The starting design is a 121-residue nanobody, modelled against an ASCH domain-containing protein from Bacillota, with all three CDRs and part of its framework on the target.

Target sequence (possibly one domain of the protein): MINVAEIITDPDFCQPYILYRKTTVFVGGRPKSSEKAIPRNGVIVAANTKDLLQVPEGDRAKGIIAVYDTEPLLVTNEAGISDEIEWREERYRLFQIWPYKDYGYYKALGERMVGD

Starting nanobody: QVQLQESGGGLVQPGGSLRLSCAASGRILGSYVSSWFRQAPGKEREFVAVASWSLGVTFYADSVQGRFTVSRDDAKNTVYLQMNSLKPEDTAVYYCAIRYYLPGGRRLDYWGQGTQVTVSS

A model of the two together, with the target as the first chain:
Amino acid sequence: MINVAEIITDPDFCQPYILYRKTTVFVGGRPKSSEKAIPRNGVIVAANTKDLLQVPEGDRAKGIIAVYDTEPLLVTNEAGISDEIEWREERYRLFQIWPYKDYGYYKALGERMVGD
Amino acid sequence: QVQLQESGGGLVQPGGSLRLSCAASGRILGSYVSSWFRQAPGKEREFVAVASWSLGVTFYADSVQGRFTVSRDDAKNTVYLQMNSLKPEDTAVYYCAIRYYLPGGRRLDYWGQGTQVTVSS
């Protein structure tokens, strides 16, 4: 058994970030997004070339990061809710998750949210 | 026991490049991370980079992001720090380190002796 989560939980190397867990509520029959801010620690890096090959060409220019955490990270599926994170004063929406539970961690890719 | 020796330091002009080496004399076994730190005169030792070889992840201090790259050569038991676009504020003694993660939450660190990098006209 190989546990590679150790650097993710190492206080000398892990990084603080804020996880925004999204919730949909309905107001007047229309969906409205709400969120809960959850402080977390993990490893966050710029996406490497291998990760970027999994990103649609139109989205690569936004700035893509990889996030490693020991706790679950969520992306949109048929239920429609993705986590967002705040790192270095930028906001990222998660769009892909790998649950590497046997190795003790989760990996996600996030795209930088450009302002409207 | 693992002994680490840095090399490749020296004097370089601003905008120049250097590659530091960290050679291990002994077996590197099991799960470990490689890291680089630096210390400028009169300052505290600061983090430069860490690589997890099992995750395939490397991350860097903000001050060096995009300019410095960590790699390794397993055949030579050597870790490298490629430093590009060097600035005077990069002047420091650079140290390499290895951290093993042992059962029971224990961690075992090995440090090199350091190599001087000076960025000056």

Every structure and binding effect here is computed, not measured. Numbering runs sequentially along each chain, without an antibody scheme.

The binder's Ser35, Phe37, Phe47, Val50 and Phe59 gather around target Phe13, a loop residue, while its Val33, Val50 and Ser52 meet Ile7 on a target helix. In CDR3, Arg99, Tyr101 and Arg107 converge on target Asp10, and framework Asp62 pairs with target Arg88. Each trial makes one mutation in the best design so far, the parent.

The first trial is S31T, and if it goes ahead, the parent is predicted to remain the better binder. Ser31 in CDR1 has no consistent partner, whereas threonine touches target Ile2. That added contact doesn't explain the loss. Serine stays.

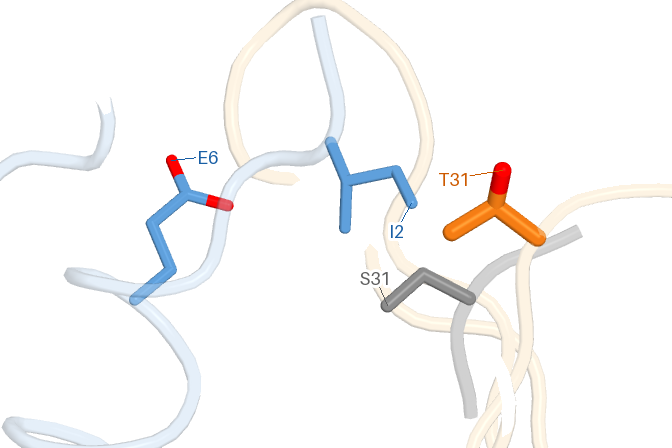
S31T with target Ile2 and Glu6, showing the old side chain in gray, the new one in orange and target residues in blue. These views use one predicted model apiece and draw its polar contacts as dashes; the text goes by what most predictions agree on, which may be fewer bonds.

With Y101D in place, the binder is predicted to fall far below the parent. Tyr101 lies against target Glu6 and Asp10 and hydrogen-bonds to the latter, but the mutant has no reliable docking arrangement. Losing the ring and putting a negative charge beside two acids probably both hurt.

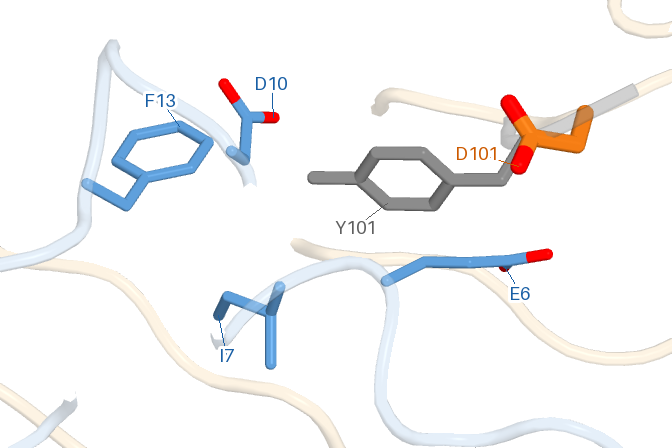
Y101D laid onto the parent's pose, with target Glu6, Ile7, Asp10 and Phe13.

The R99H variant is a keeper, with better predicted binding. Arg99 forms salt bridges with target Asp10 and Asp12; histidine gives these up and rests against Phe13. The pose shifts, bringing binder Val33 against target Glu6, to which binder Ser52 and Ser54 now hydrogen-bond. A compact ring may suit this spot because binder Arg107 can serve both aspartates. This becomes the parent.

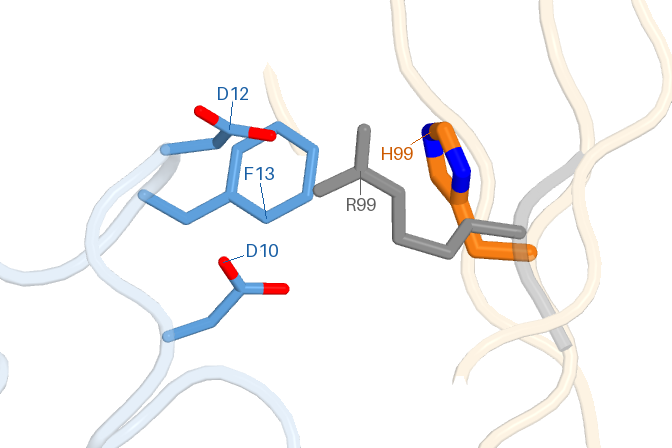
R99H with target Asp10, Asp12 and Phe13.

Make L55F, and you can expect about the same binding as the parent's. In CDR2, Leu55 touches target Glu6, Ile7, Ile8 and Tyr105; phenylalanine, in a shifted pose, touches Ile2, Val4 and Tyr105. Elsewhere the binder picks up target Met1, Asn3 and Asp12 but loses contacts to Glu6 and Ile7. The changes seem to cancel, and the mutation is not kept.

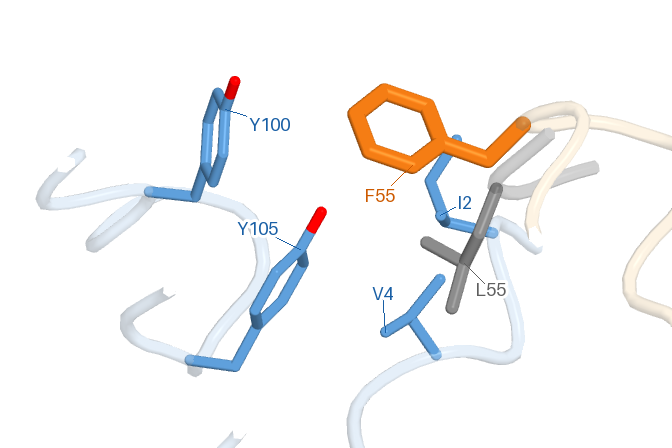
L55F with the parent laid onto the new pose, beside target Ile2, Val4, Tyr100 and Tyr105.

With R107I, the binder underperforms the parent by a large predicted margin. Arg107 bridges to target Asp10 and Asp12, and the isoleucine version cannot be placed with confidence. Since Arg99 is already gone, this likely strips those acids of their remaining positive partner.

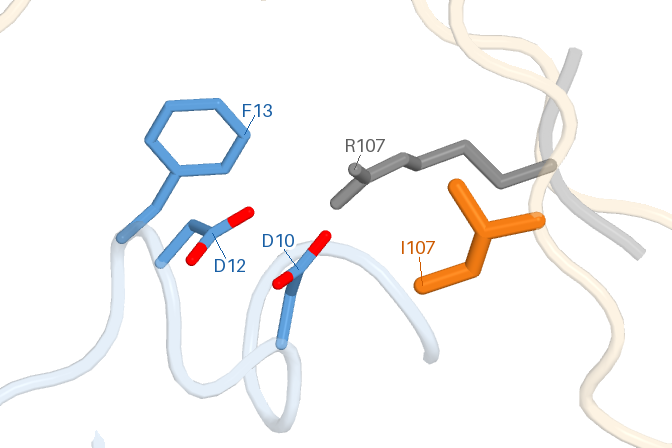
R107I with target Asp10, Asp12 and Phe13.

The L55S variant is one to keep, as it is computed to bind better. Serine trades leucine's contacts with target Glu6, Ile7, Ile8 and Tyr105 for one with Ile2, and the pose moves. Binder Ser31 gains a hydrogen bond to the target's Met1 backbone, Phe37 reaches target Asp12, Val33 swaps target Glu6 for Asn3, and Ser52 leaves target Glu6 and Ile7.

Phenylalanine produces much the same rearrangement without a gain, so the shift alone is not the explanation. Perhaps a small polar residue fits more comfortably beside the target's N-terminus. The parent now carries R99H and L55S.

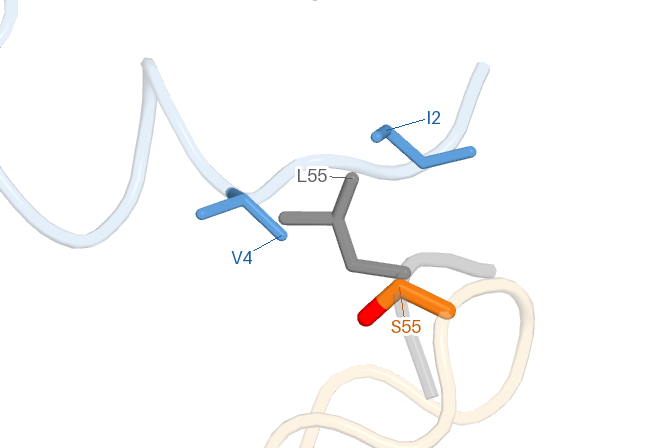
L55S with the parent laid onto the new pose, beside target Ile2 and Val4.

If F59L goes in, the parent is expected to be the stronger binder. Phe59 in CDR2 spans a hydrophobic patch of target Ile7, Ile8, Val43 and Tyr68. Leucine reaches only Phe13 and Val43, and binder Ser55 loses target Ile2. The smaller side chain apparently cannot cover what the ring does.

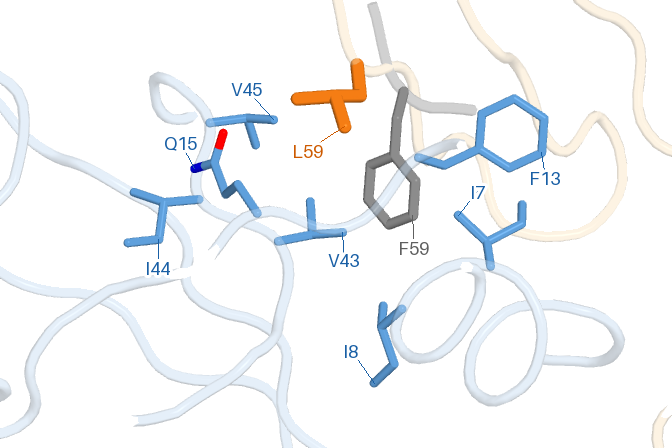
F59L with target residues including Ile7, Ile8, Phe13 and Val43.

With F59Y in place, modelled binding is far worse than the parent's. Tyrosine adds only a hydroxyl to the ring on that same patch, yet no convincing complex emerges. The hydroxyl may lack room, or be buried without a hydrogen-bond partner. Phe59 stays.

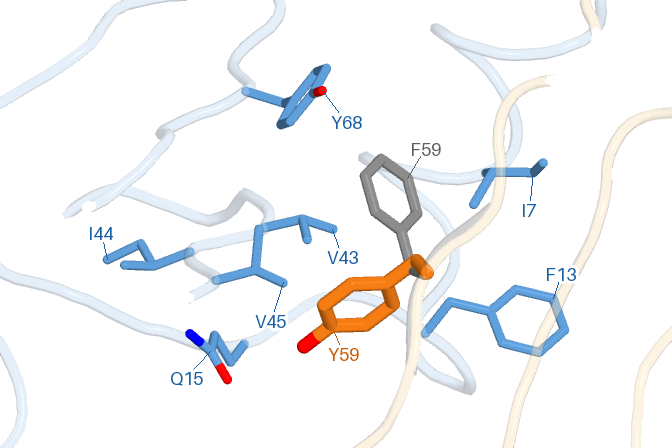
F59Y laid onto the parent's pose, with target residues including Ile7, Phe13, Val43 and Tyr68.

The S52Y variant gets dropped, with far weaker predicted binding. Ser52 in CDR2 now hydrogen-bonds to the backbone of target Ile2, while the mutant yields no trustworthy pose. A serine so close to the target's main chain probably leaves no space for an aromatic ring.

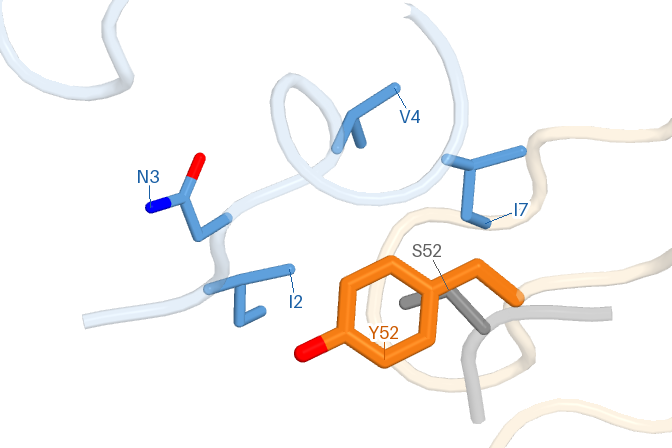
S52Y with target Ile2, Asn3, Val4 and Ile7.

Make V50L, and the parent is predicted to bind better. Either side chain at this CDR2 position touches target Ile7 and Phe13. With leucine, binder Ser55 gains contact with target Met1, but binder Ser31 and Ser54 lose their hydrogen bonds to its backbone, and Phe37 loses target Asp12. Extra bulk here may nudge the surrounding interface out of place.

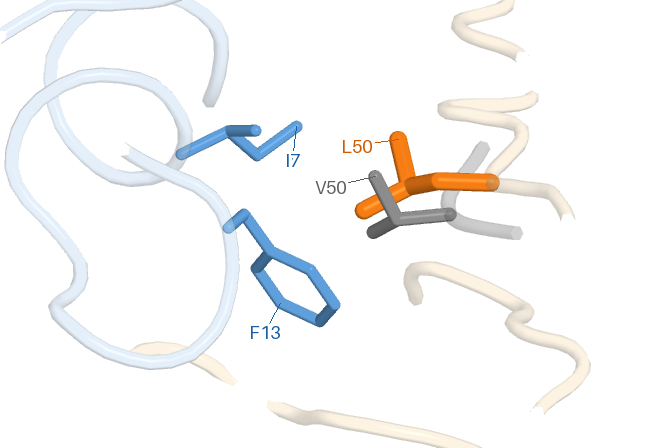
V50L with target Ile7 and Phe13.

With R107K, the binder roughly matches the parent in predicted binding. Lysine keeps the salt bridges to target Asp10 and Asp12, although binder Phe37 slips off Asp12. Set beside the isoleucine result, this suggests that positive charge matters more than arginine's particular shape. With no gain, Arg107 stays.

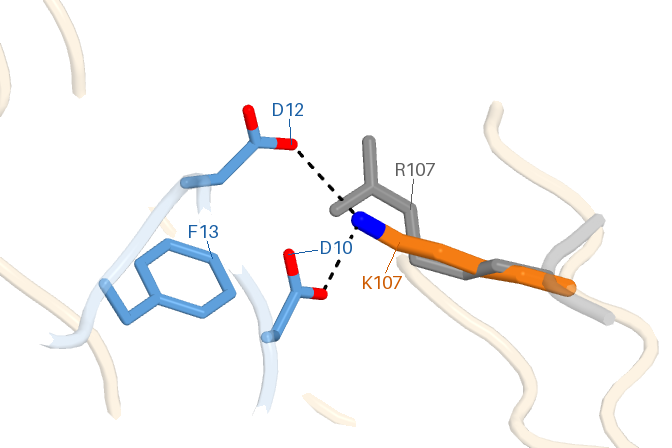
R107K with target Asp10, Asp12 and Phe13.

The S54D variant brings no real gain or loss in computed binding. Ser54 in CDR2 hydrogen-bonds to the backbone of target Met1 and Ile2, whereas aspartate only grazes Ile2. Binder Ser55 moves from target Ile2 to Met1, and binder Ser31 loses its bond to Met1. These bonds at the chain's tip may be worth little or be easily offset. The parent is unchanged.

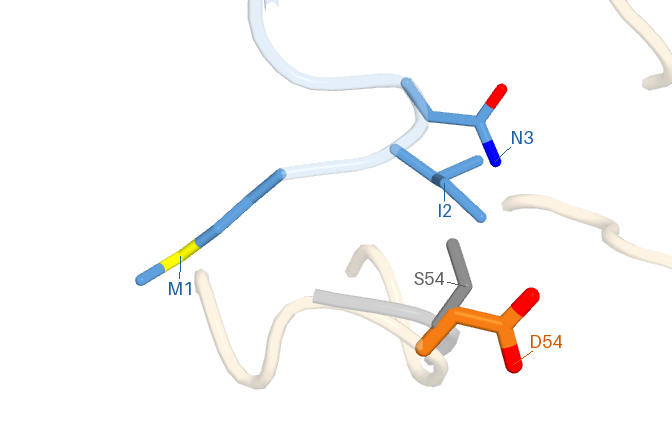
S54D with target Met1, Ile2 and Asn3.

If V33K goes ahead, the parent is predicted to be the better binder by far. Val33 in CDR1 nestles against target Asn3 and Ile7, and with lysine no dependable binding mode appears. Despite the acids nearby, a long charged chain probably cannot fit this snug, partly hydrophobic spot.

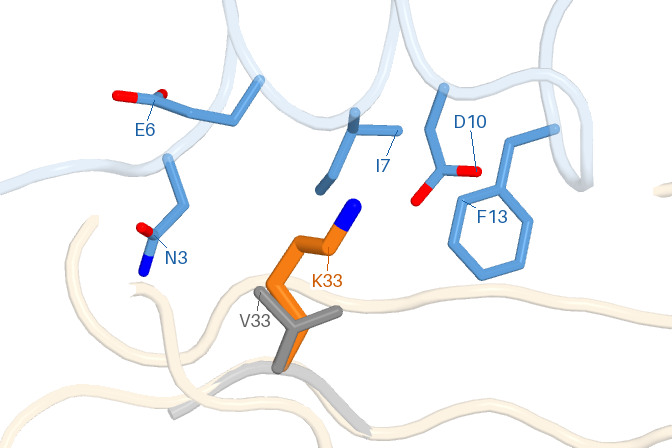
V33K laid onto the parent's pose, with target Asn3, Glu6, Ile7, Asp10 and Phe13.

With Y101H in place, expected binding falls far short of the parent's. Tyr101 now contacts target Asn3, Glu6, Ile7 and Asp10, still hydrogen-bonding to Asp10; the histidine version has no credible placement. A ring alone is apparently not enough, and tyrosine's reach and hydroxyl may both matter.

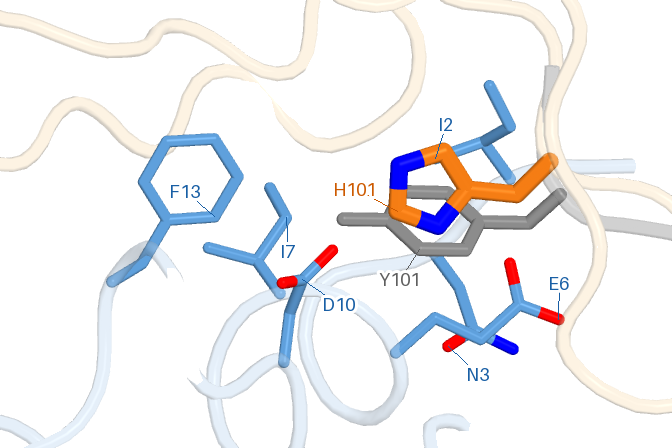
Y101H with target residues including Asn3, Glu6, Ile7 and Asp10.

The V50I variant is one to drop, since it is modelled to bind worse. Isoleucine retains valine's contacts with target Ile7 and Phe13, but binder Phe37 loses target Asp12 and Tyr101 loses target Asn3. Isoleucine shares valine's beta branching and, like leucine, adds a carbon, so size is the likely problem.

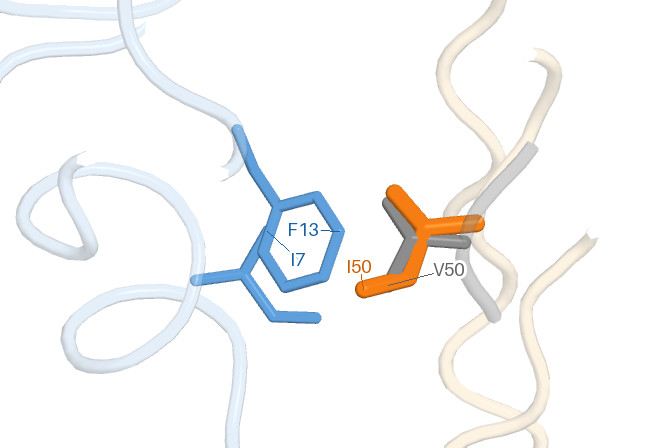
V50I with target Ile7 and Phe13.

Make V57I, and predicted binding is about level with the parent's. Both side chains at this CDR2 position lean on target Val4, and the extra carbon finds no new partner. Valine stays.

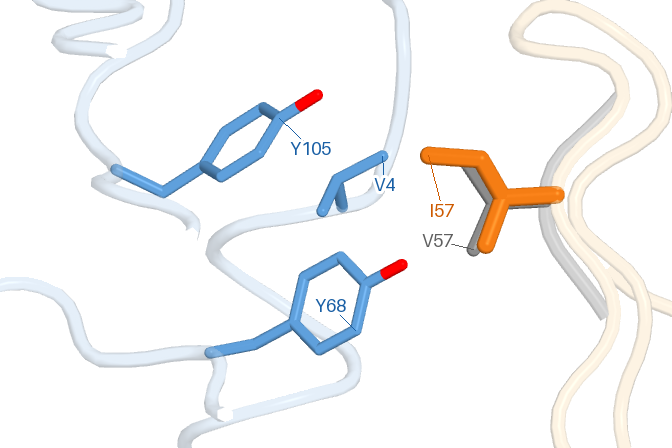
V57I with target Val4, Tyr68 and Tyr105.

The best design overall is the starting nanobody plus R99H and L55S. It is predicted to bind far better than the start, though confidence in its modelled interface is only moderate.

Final sequence: QVQLQESGGGLVQPGGSLRLSCAASGRILGSYVSSWFRQAPGKEREFVAVASWSSGVTFYADSVQGRFTVSRDDAKNTVYLQMNSLKPEDTAVYYCAIHYYLPGGRRLDYWGQGTQVTVSS

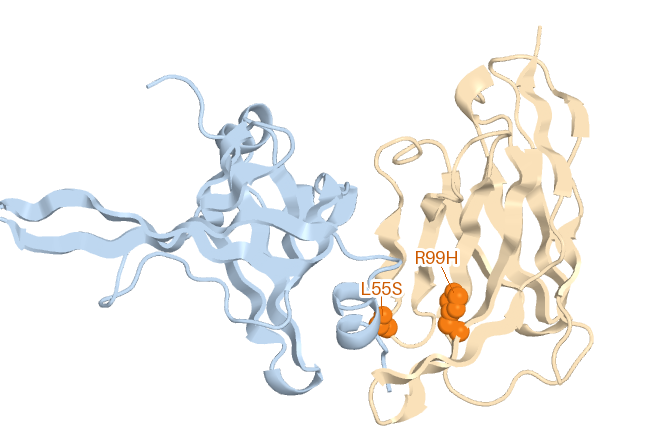
The whole final complex, with the target pale blue, the binder pale orange and the side chains changed by R99H and L55S as orange spheres.

For this target, the predictions favor a closely fitted hydrophobic center. Binder Phe37, Phe47 and Val50 surround target Phe13, Val33 and Val50 meet target Ile7, and Phe59 covers the target patch running out to Val43 and Tyr68. At target Asp10 and Asp12, they favor a positive side chain at binder position 107, either arginine or lysine, with tyrosine at 101 and histidine over arginine at 99. Near the target's N-terminus, they favor small serines at binder positions 52 and 55, while 54 and 57 tolerate the substitutions tried.

On the binder, the predictions argue against extra bulk at 50 or 52, threonine at 31, lysine at 33, leucine or tyrosine at 59, a shorter polar residue at 101, and losing the charge at 107.